Designing a minibinder against a DUF1257 domain-containing protein

Target, a DUF1257 domain-containing protein: MSHIVTITTQIRDPIALNSACTRLSLPLPTIGTANLFSTEATGHCVQLPEWRYPVVCHLETGQLSYDNFEGRWGDQRHLNRLVQAYAVEKTRLEARRAGHTIVEQALEDGSIKLTVQVGGAA

Starting binder: VSLERYRIIFEILGPDVALRVRIEADGRETVTIVERRGEPIRRVRVRRVRSPALRAAVREFARWFGIEVEFD

Predicted complex (target, then binder):
Amino acid sequence: MSHIVTITTQIRDPIALNSACTRLSLPLPTIGTANLFSTEATGHCVQLPEWRYPVVCHLETGQLSYDNFEGRWGDQRHLNRLVQAYAVEKTRLEARRAGHTIVEQALEDGSIKLTVQVGGAA
Amino acid sequence: VSLERYRIIFEILGPDVALRVRIEADGRETVTIVERRGEPIRRVRVRRVRSPALRAAVREFARWFGIEVEFD
Repeated sequence: MSHIVTITTQIRDPIALNSACTRLSLPLPTIGTANLFSTEATGHCVQLPEWRYPVVCHLETGQLSYDNFEGRWGDQRHLNRLVQAYAVEKTRLEARRAGHTIVEQALEDGSIKLTVQVGGAA
Repeated sequence: VSLERYRIIFEILGPDVALRVRIEADGRETVTIVERRGEPIRRVRVRRVRSPALRAAVREFARWFGIEVEFD
């Protein structure tokens, strides 16, 4: 029985993924083939803190492949933080490209609130 | 052409990957889009929205994340 997990996410932008890794003080993703306990996977490989094997991001589909053995080889919360950081950085990137203003607020429950204001020059 | 007077509020809910997006335009008409953990949004079907500003805001959000949008 394989421990491999494949999930679908919104992680499809390599620039935002790099920014998310920087935000979390992680090594930048490497492009290539990684060994995951029982198989290989090819994509953008992200090393999470204390994970034995990397998370492999398949940017064309938004799929992630990983094997943390139900947490035994890496805390799921580090993956959850990566997905959160990506959504934040993707939003910031797009708002900046569009010339919108953005305000970021960290909330007490660990959520992050981004307010994107569209306007000004009309 | 971007319409004035709308804002997009993302609540990127914790490390558990839940997202709530509230889009406000034109005298407080709103659309709320919720993404559940592990279930990324690929398509939204928005009903009974006639405001051009609100439609533009929804299309912009959708374009950022590669989401398909249909207005009824």

All structures and binding effects described here are computed predictions; nothing has been measured.

1. Ile8→Leu/Arg42→Lys/Ile67→Arg in the binder leaves predicted affinity about the same. Position 8, on the binder's first strand, holds target Val116 through a backbone hydrogen bond, which leucine makes just as isoleucine does. Binder Arg67 gains a hydrogen bond to target Gln10, but the binder's Ile41 backbone loses its own, so this looks like an even trade. Lys42 gives up only marginal contacts. The starting design remains the parent, the design on which the next candidate is built.

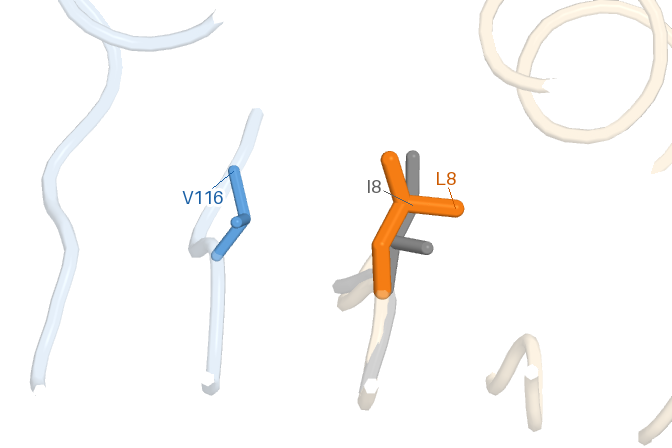
Ile8→Leu beside target Val116, with the old side chain in gray, the new one in orange and the target in blue. In every panel, a dashed line is a polar contact in that particular model; the description keeps to bonds found in a majority of the models.

2. With Phe10→Met/Leu13→Phe, predicted affinity increases. Binder Leu13, in the loop after the first strand, only grazes the target, whereas phenylalanine lies against Val83 and Gln84 of a target helix. Binder Met10 keeps the contact with target Thr91 and the backbone bond to Leu114 but gives up packing against Leu114 and Val116, while binder Trp64 picks up target Thr91 and Val116. The new ring is a plausible source of the gain, though neither substitution is tested alone. Both are carried forward.

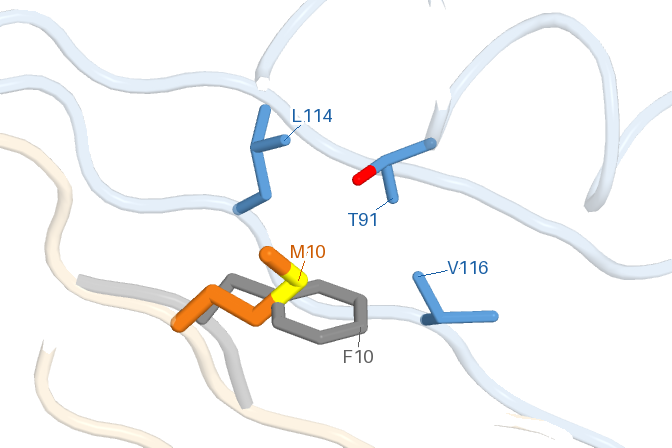
Phe10→Met with target Thr91, Leu114 and Val116.

3. Arg5→Glu/Glu35→Arg is computed to be unfavorable. On the binder's first strand, position 5 moves its contact from target Gly119 to Gly120. On its third strand, Arg35 exchanges a faint contact with target Gln10 for a hydrogen bond to the target's Thr8 backbone. These contacts do not explain the loss, although the two charge reversals may matter. The parent stays.

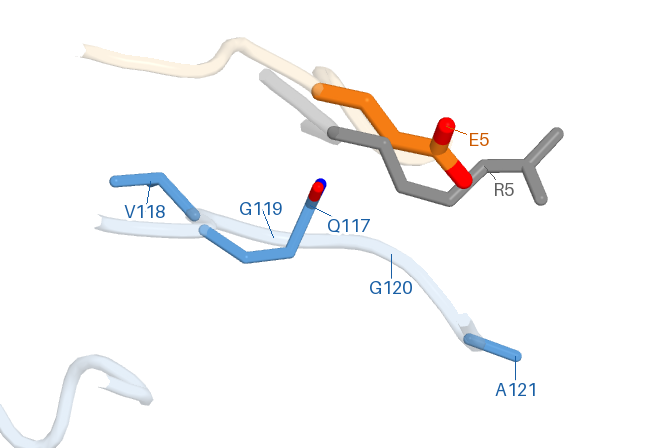
Arg5→Glu alongside the target segment from Gln117 to Ala121.

4. Ile9→Lys/Phe13→Glu/Glu60→Ile is expected to reduce affinity sharply. Binder Ile9 rests against target Lys113; lysine loses that contact, perhaps through repulsion between like charges. Glu13 gives up the ring's contacts with target Val83 and Gln84, and Ile60, on the binder helix, cannot make glutamate's hydrogen bond to target His100. Each substitution removes an interaction, so all may contribute, and none is kept.

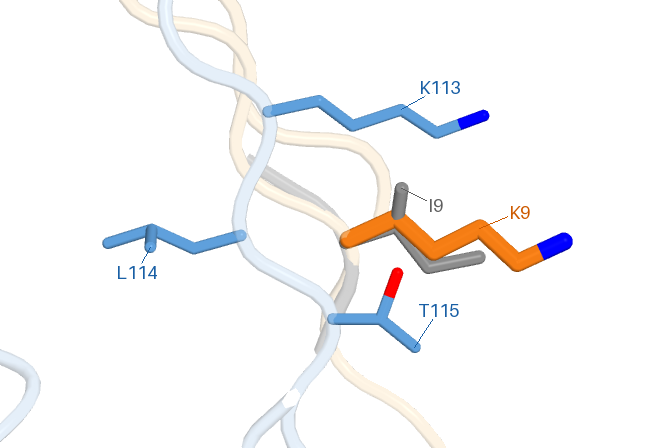
Ile9→Lys with target Lys113, Leu114 and Thr115.

5. Predicted affinity decreases with Ile9→Thr/Met10→Phe/Gly66→Asp. The contacts give no clear reason: binder Thr9 still meets target Lys113, Phe10 regains target Leu114 and Val116, and Asp66 forms a salt bridge with target Arg12. Binder Trp64 does trade target Val116 for His100, and replacing a loop glycine could strain the backbone, but either explanation is conjecture. The parent is retained.

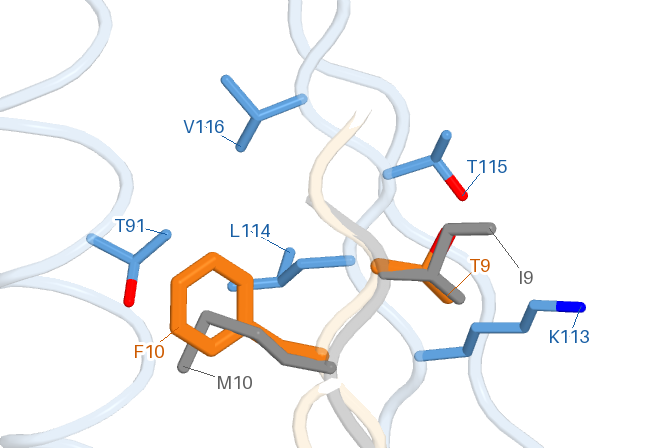
Met10→Phe and Ile9→Thr with target Thr91 and Lys113 through Val116.

6. Ile12→Leu/Phe13→Leu is predicted to destabilize the complex. In the parent, binder Ile12 sits among target Gln84, Ala87, Val88 and Leu114, between helix and strand. Here the pose shifts: Leu12 lies against target Asn80, Arg81 and Gln84, and Leu13 has no lasting contact. Binder Tyr6 and Ile8 lose their backbone bonds to target Val118 and Val116, and binder Glu4 takes over Val118. Displacing Ile12 and losing the neighboring ring probably cost nonpolar contact. The candidate is dropped.

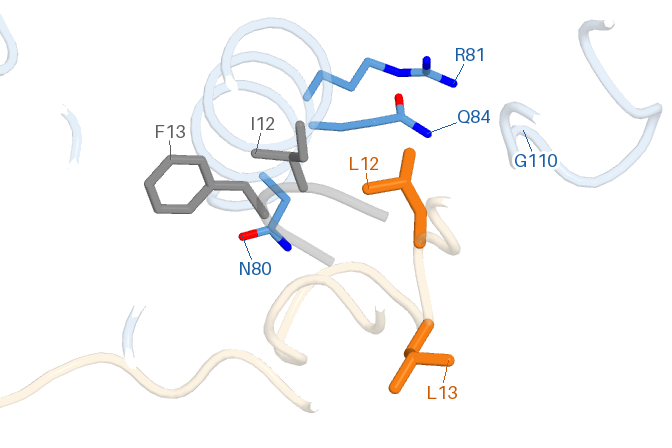
Ile12→Leu/Phe13→Leu with target Asn80, Arg81, Gln84 and Gly110, the old binder superimposed on the new pose.

7. Tyr6→Val/Phe65→Glu is computed to be strongly unfavorable. The binder can no longer be placed reliably, so only the parent's contacts can guide us. There, binder Tyr6 covers target Val118, and Phe65, on the binder helix, lies against target Gln10, Ala87 and Lys90. Shrinking one aromatic residue and turning the other into a carboxylate plausibly weakens both patches at once. Neither substitution is kept.

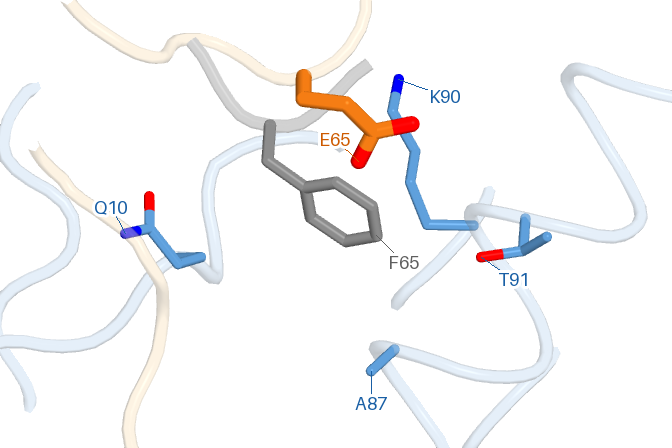
Phe65→Glu with target Gln10, Ala87, Lys90 and Thr91, the candidate superimposed on the parent's pose.

8. For Tyr6→Ala/Met10→Trp/Phe65→Leu, predicted affinity decreases greatly. Binder Ala6 keeps the backbone bond to target Val118 but no longer covers that residue, and Leu65 retains target Gln10 while losing Ala87 and Lys90. Binder Trp10 adds packing against target Leu114, yet nearby Ile12 of the binder loses its backbone bond to target Gln84. Extra bulk at position 10 apparently cannot make up for the two lost rings. The parent stands.

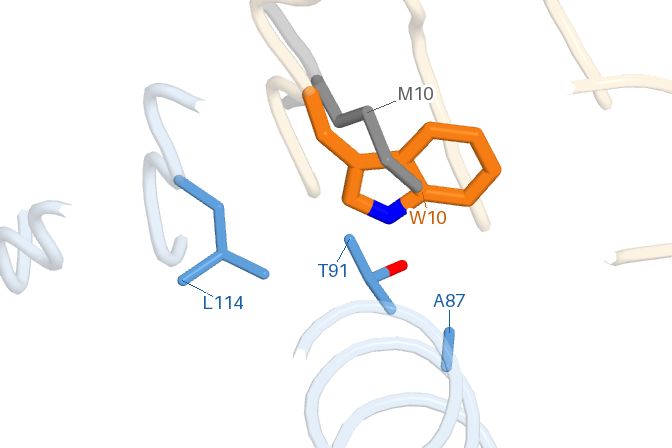
Met10→Trp with target Ala87, Thr91 and Leu114.

9. Ile8→Thr/Gly14→Ser/Pro40→Met is expected to reduce affinity. Binder Thr8 preserves the backbone bond to target Val116, Ser14 remains peripheral, and Met40 adds a contact with target Thr9. Binder Trp64 moves from target Val116 toward Ala95 and His100. None of this clearly accounts for the loss; the glycine and proline may help shape their loops. The substitutions are discarded.

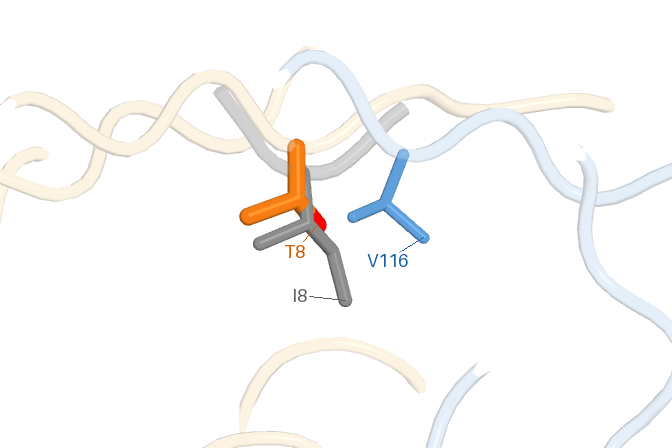
Ile8→Thr beside target Val116.

10. Met10→Val/Phe13→Leu/Phe65→Gly is predicted to destabilize the complex. All three binder residues become smaller. Val10 no longer reaches target Thr91, Leu13 leaves target Val83 and Gln84, and Gly65 has nothing to lay against target Ala87 and Lys90. The likely cost is lost coverage along the target helix, and glycine may also loosen the binder's own helix. The parent is unchanged.

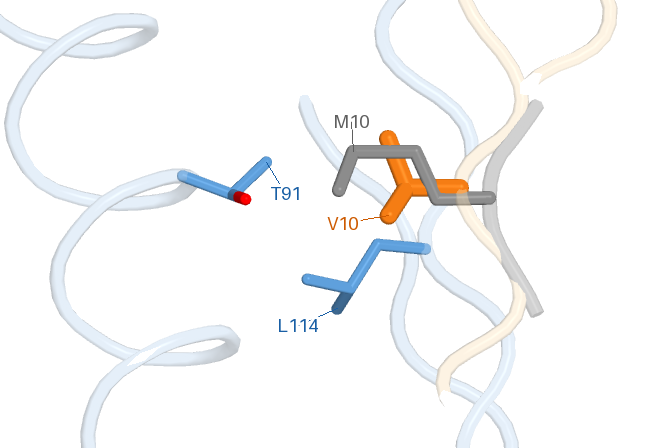
Met10→Val with target Thr91 and Leu114.

11. Arg7→Thr/Ile9→Thr/Met10→Phe is expected to enhance affinity. The binder's first strand slides by two residues, so Glu4 replaces Tyr6 as the backbone partner of target Val118. Binder Phe10 takes the place of Ile12, bonding through its backbone to target Ile112 and Gln84 and setting its ring among target Ala87, Val88, Thr91 and Leu114. Position 7 gives up a hydrogen bond to target Gln117 for contacts with Lys113 and Thr115, and binder Thr9 stays against Lys113. A ring probably suits this largely nonpolar pocket. Candidate 5 shares two of these substitutions without the slide, suggesting that Thr7 helps set the new register. This candidate becomes the parent.

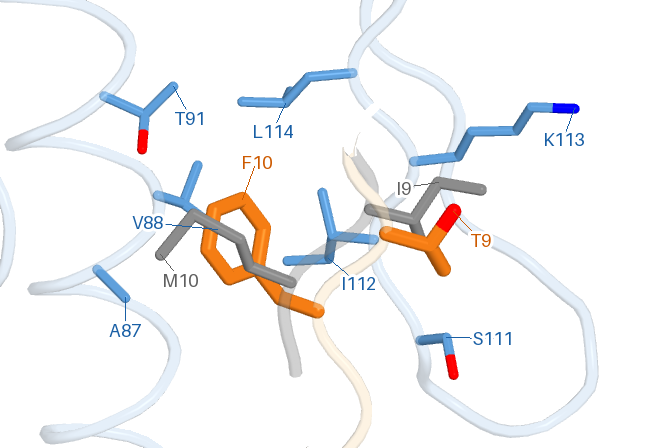
Met10→Phe and Ile9→Thr with target Ala87, Val88, Thr91 and Ser111 through Leu114, the old binder superimposed on the new pose.

12. Glu4→Phe/Ile41→Leu/Trp64→Thr is computed to be roughly neutral. Binder Phe4 adds packing against target Val118 and a backbone bond to Gln117, though binder Leu3 loses Val118. Leu41 keeps the backbone bond to target Gln10. On the binder helix, Thr64 contacts target Lys90 and Glu94 but lacks tryptophan's reach to Thr91, Ala95 and His100. Gains and losses may cancel, and the parent stays.

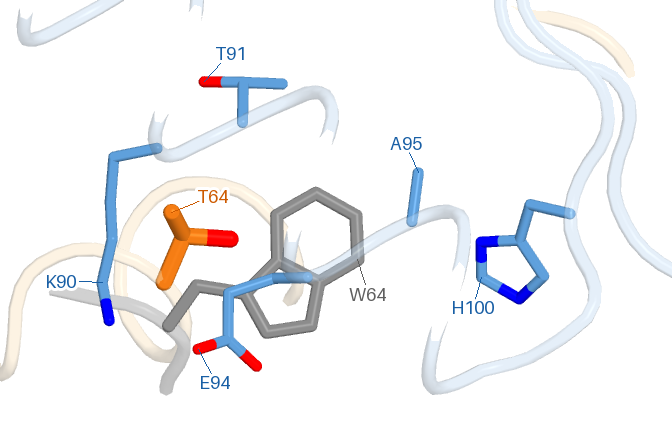
Trp64→Thr with target Lys90, Thr91, Glu94, Ala95 and His100.

13. Predicted affinity is essentially unchanged by Glu35→Phe/Ala56→Glu/Ile67→Leu. Binder Phe35 makes fuller contact with target Gln10 than glutamate does, Leu67 merely brushes that residue, and position 56 stays out of the interface. Covering a polar glutamine with a ring presumably offers little hydrophobic benefit. Nothing is carried forward.

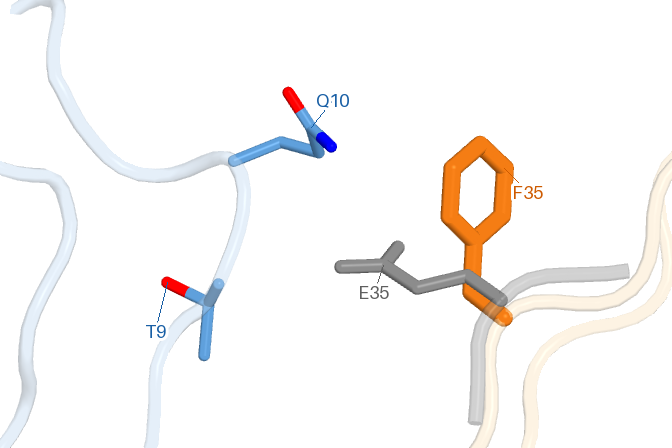
Glu35→Phe with target Thr9 and Gln10.

14. Ile12→Asp/Pro15→Asp/Glu35→Phe has little effect on predicted affinity. Binder Asp12 loses isoleucine's contacts with target Asn80, Arg81 and Gln84, Asp15 loses a backbone bond to Asn80, and Phe35 again meets target Gln10. Now outside the pocket, position 12 seems not to need a large nonpolar side chain, unless Phe35 masks a loss. The parent is retained.

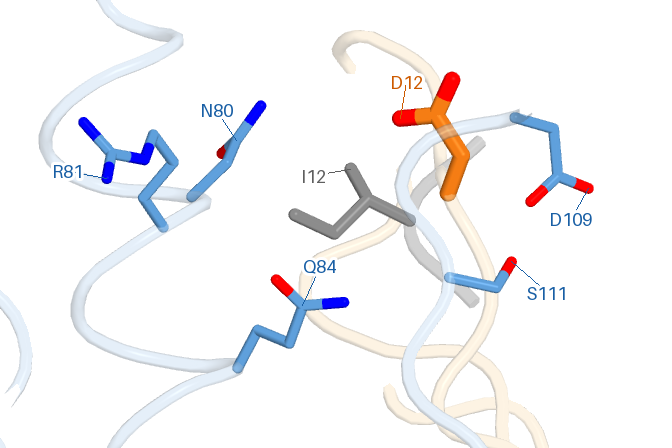
Ile12→Asp with target Asn80, Arg81, Gln84, Asp109 and Ser111.

15. Glu11→Asp/Ile12→Pro/Glu39→Asp is predicted to stabilize the complex. Binder Asp11 gains a hydrogen bond to target Ser111 and takes over the backbone bond to target Gln84 from binder Phe10, although it remains near the like charge of target Asp109. Pro12 turns to target Gly110 and Ser111, while binder Phe13 covers target Asn80, Arg81 and Gln84, previously Ile12's partners. Position 39 stays marginal. The gain probably comes from this rearranged loop, which proline may stiffen. All three substitutions enter the parent.

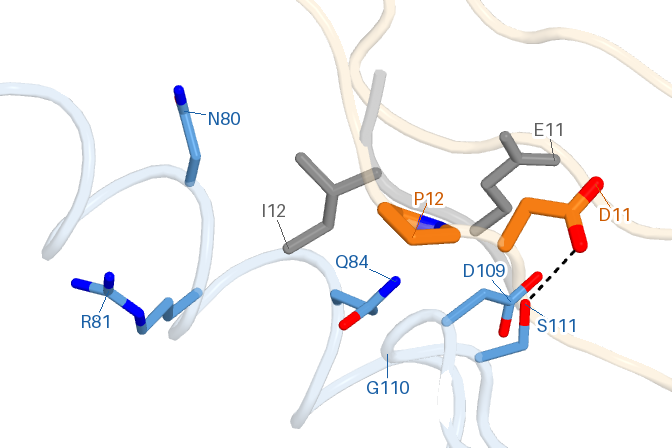
Ile12→Pro and Glu11→Asp with target Asn80, Arg81, Gln84 and Asp109 through Ser111.

16. With Arg5→Ser/Tyr6→Phe/Phe13→Glu, predicted affinity decreases. Binder Phe6 keeps tyrosine's contacts with target Val116 and Val118, and position 5 switches from target Thr115 to Gln117. Glu13 largely abandons target Asn80, Arg81 and Gln84, making it the likeliest cause, though binder Glu35 also loses its bond to target Gln10 and binder Glu60 its packing against target His100. The candidate is set aside.

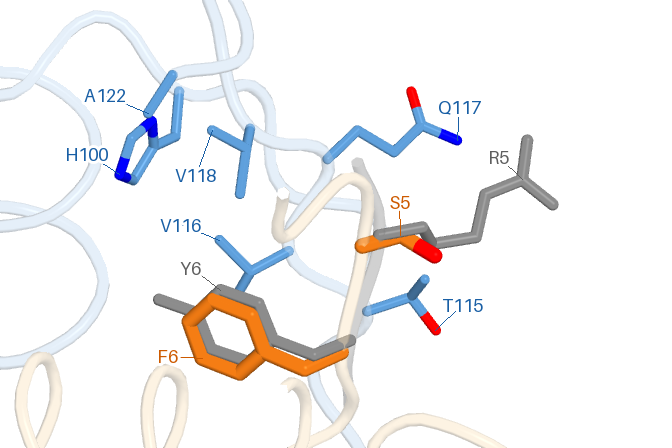
Tyr6→Phe and Arg5→Ser with target His100, Thr115 through Val118, and Ala122.

17. Arg5→Lys/Phe10→Met/Phe65→Leu is computed to be highly unfavorable. Binder Met10 reaches target Ala87 and Val88 but not Thr91 or Leu114, Leu65 keeps target Lys90 but loses Ala87, and Lys5 moves from target Thr115 to Gln117. Binder Asp11, Phe13 and Glu35 also lose interactions. Methionine is tolerated in candidate 2, but position 10 now occupies a different site, which a flexible chain seems to fill less well than a ring. The parent stays.

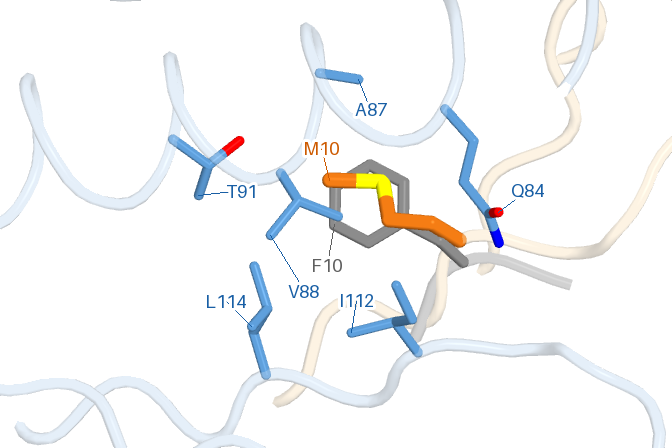
Phe10→Met with target Gln84, Ala87, Val88, Thr91, Ile112 and Leu114.

The best design is candidate 15, with predicted affinity far above that of the start. It inherits from candidates 2 and 11, and because position 10 returns to phenylalanine, its net substitutions are Arg7→Thr/Ile9→Thr/Glu11→Asp/Ile12→Pro/Leu13→Phe/Glu39→Asp.

Final binder: VSLERYTITFDPFGPDVALRVRIEADGRETVTIVERRGDPIRRVRVRRVRSPALRAAVREFARWFGIEVEFD

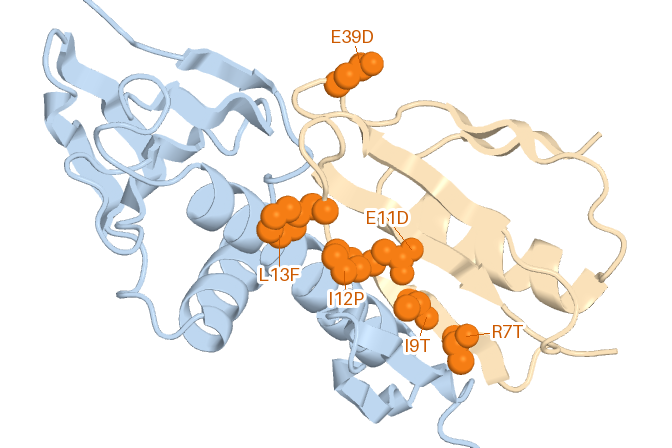
The final complex, with the target in pale blue, the binder in pale orange and side chains that differ from the start as orange spheres.

The predictions favor a binder strand paired along the target's strand, with binder positions 4, 6, 8 and 10 bonded backbone to backbone with target Val118, Val116, Leu114 and Ile112. In that register, they favor phenylalanine at 10 for the pocket formed by target Ala87, Val88, Thr91 and Leu114, an aromatic residue at 6 over target Val116 and Val118, and threonines at 7 and 9 beside target Lys113. In the following binder loop, Asp11 and Pro12 fit against target Ser111.

Binder Phe13 and Phe65 cover the target helix on either side of the pocket. Every candidate that replaces either ring has lower predicted affinity, though always alongside other substitutions, so smaller or acidic side chains there are best avoided, as is an underfilled pocket at 10. Binder Trp64 and Glu60 extend the interface to target His100, although losing the tryptophan appears tolerable when contacts are added elsewhere. Extra side-chain contacts around target Thr8, Thr9, Gln10 and Arg12 bring no predicted gain in the combinations tried.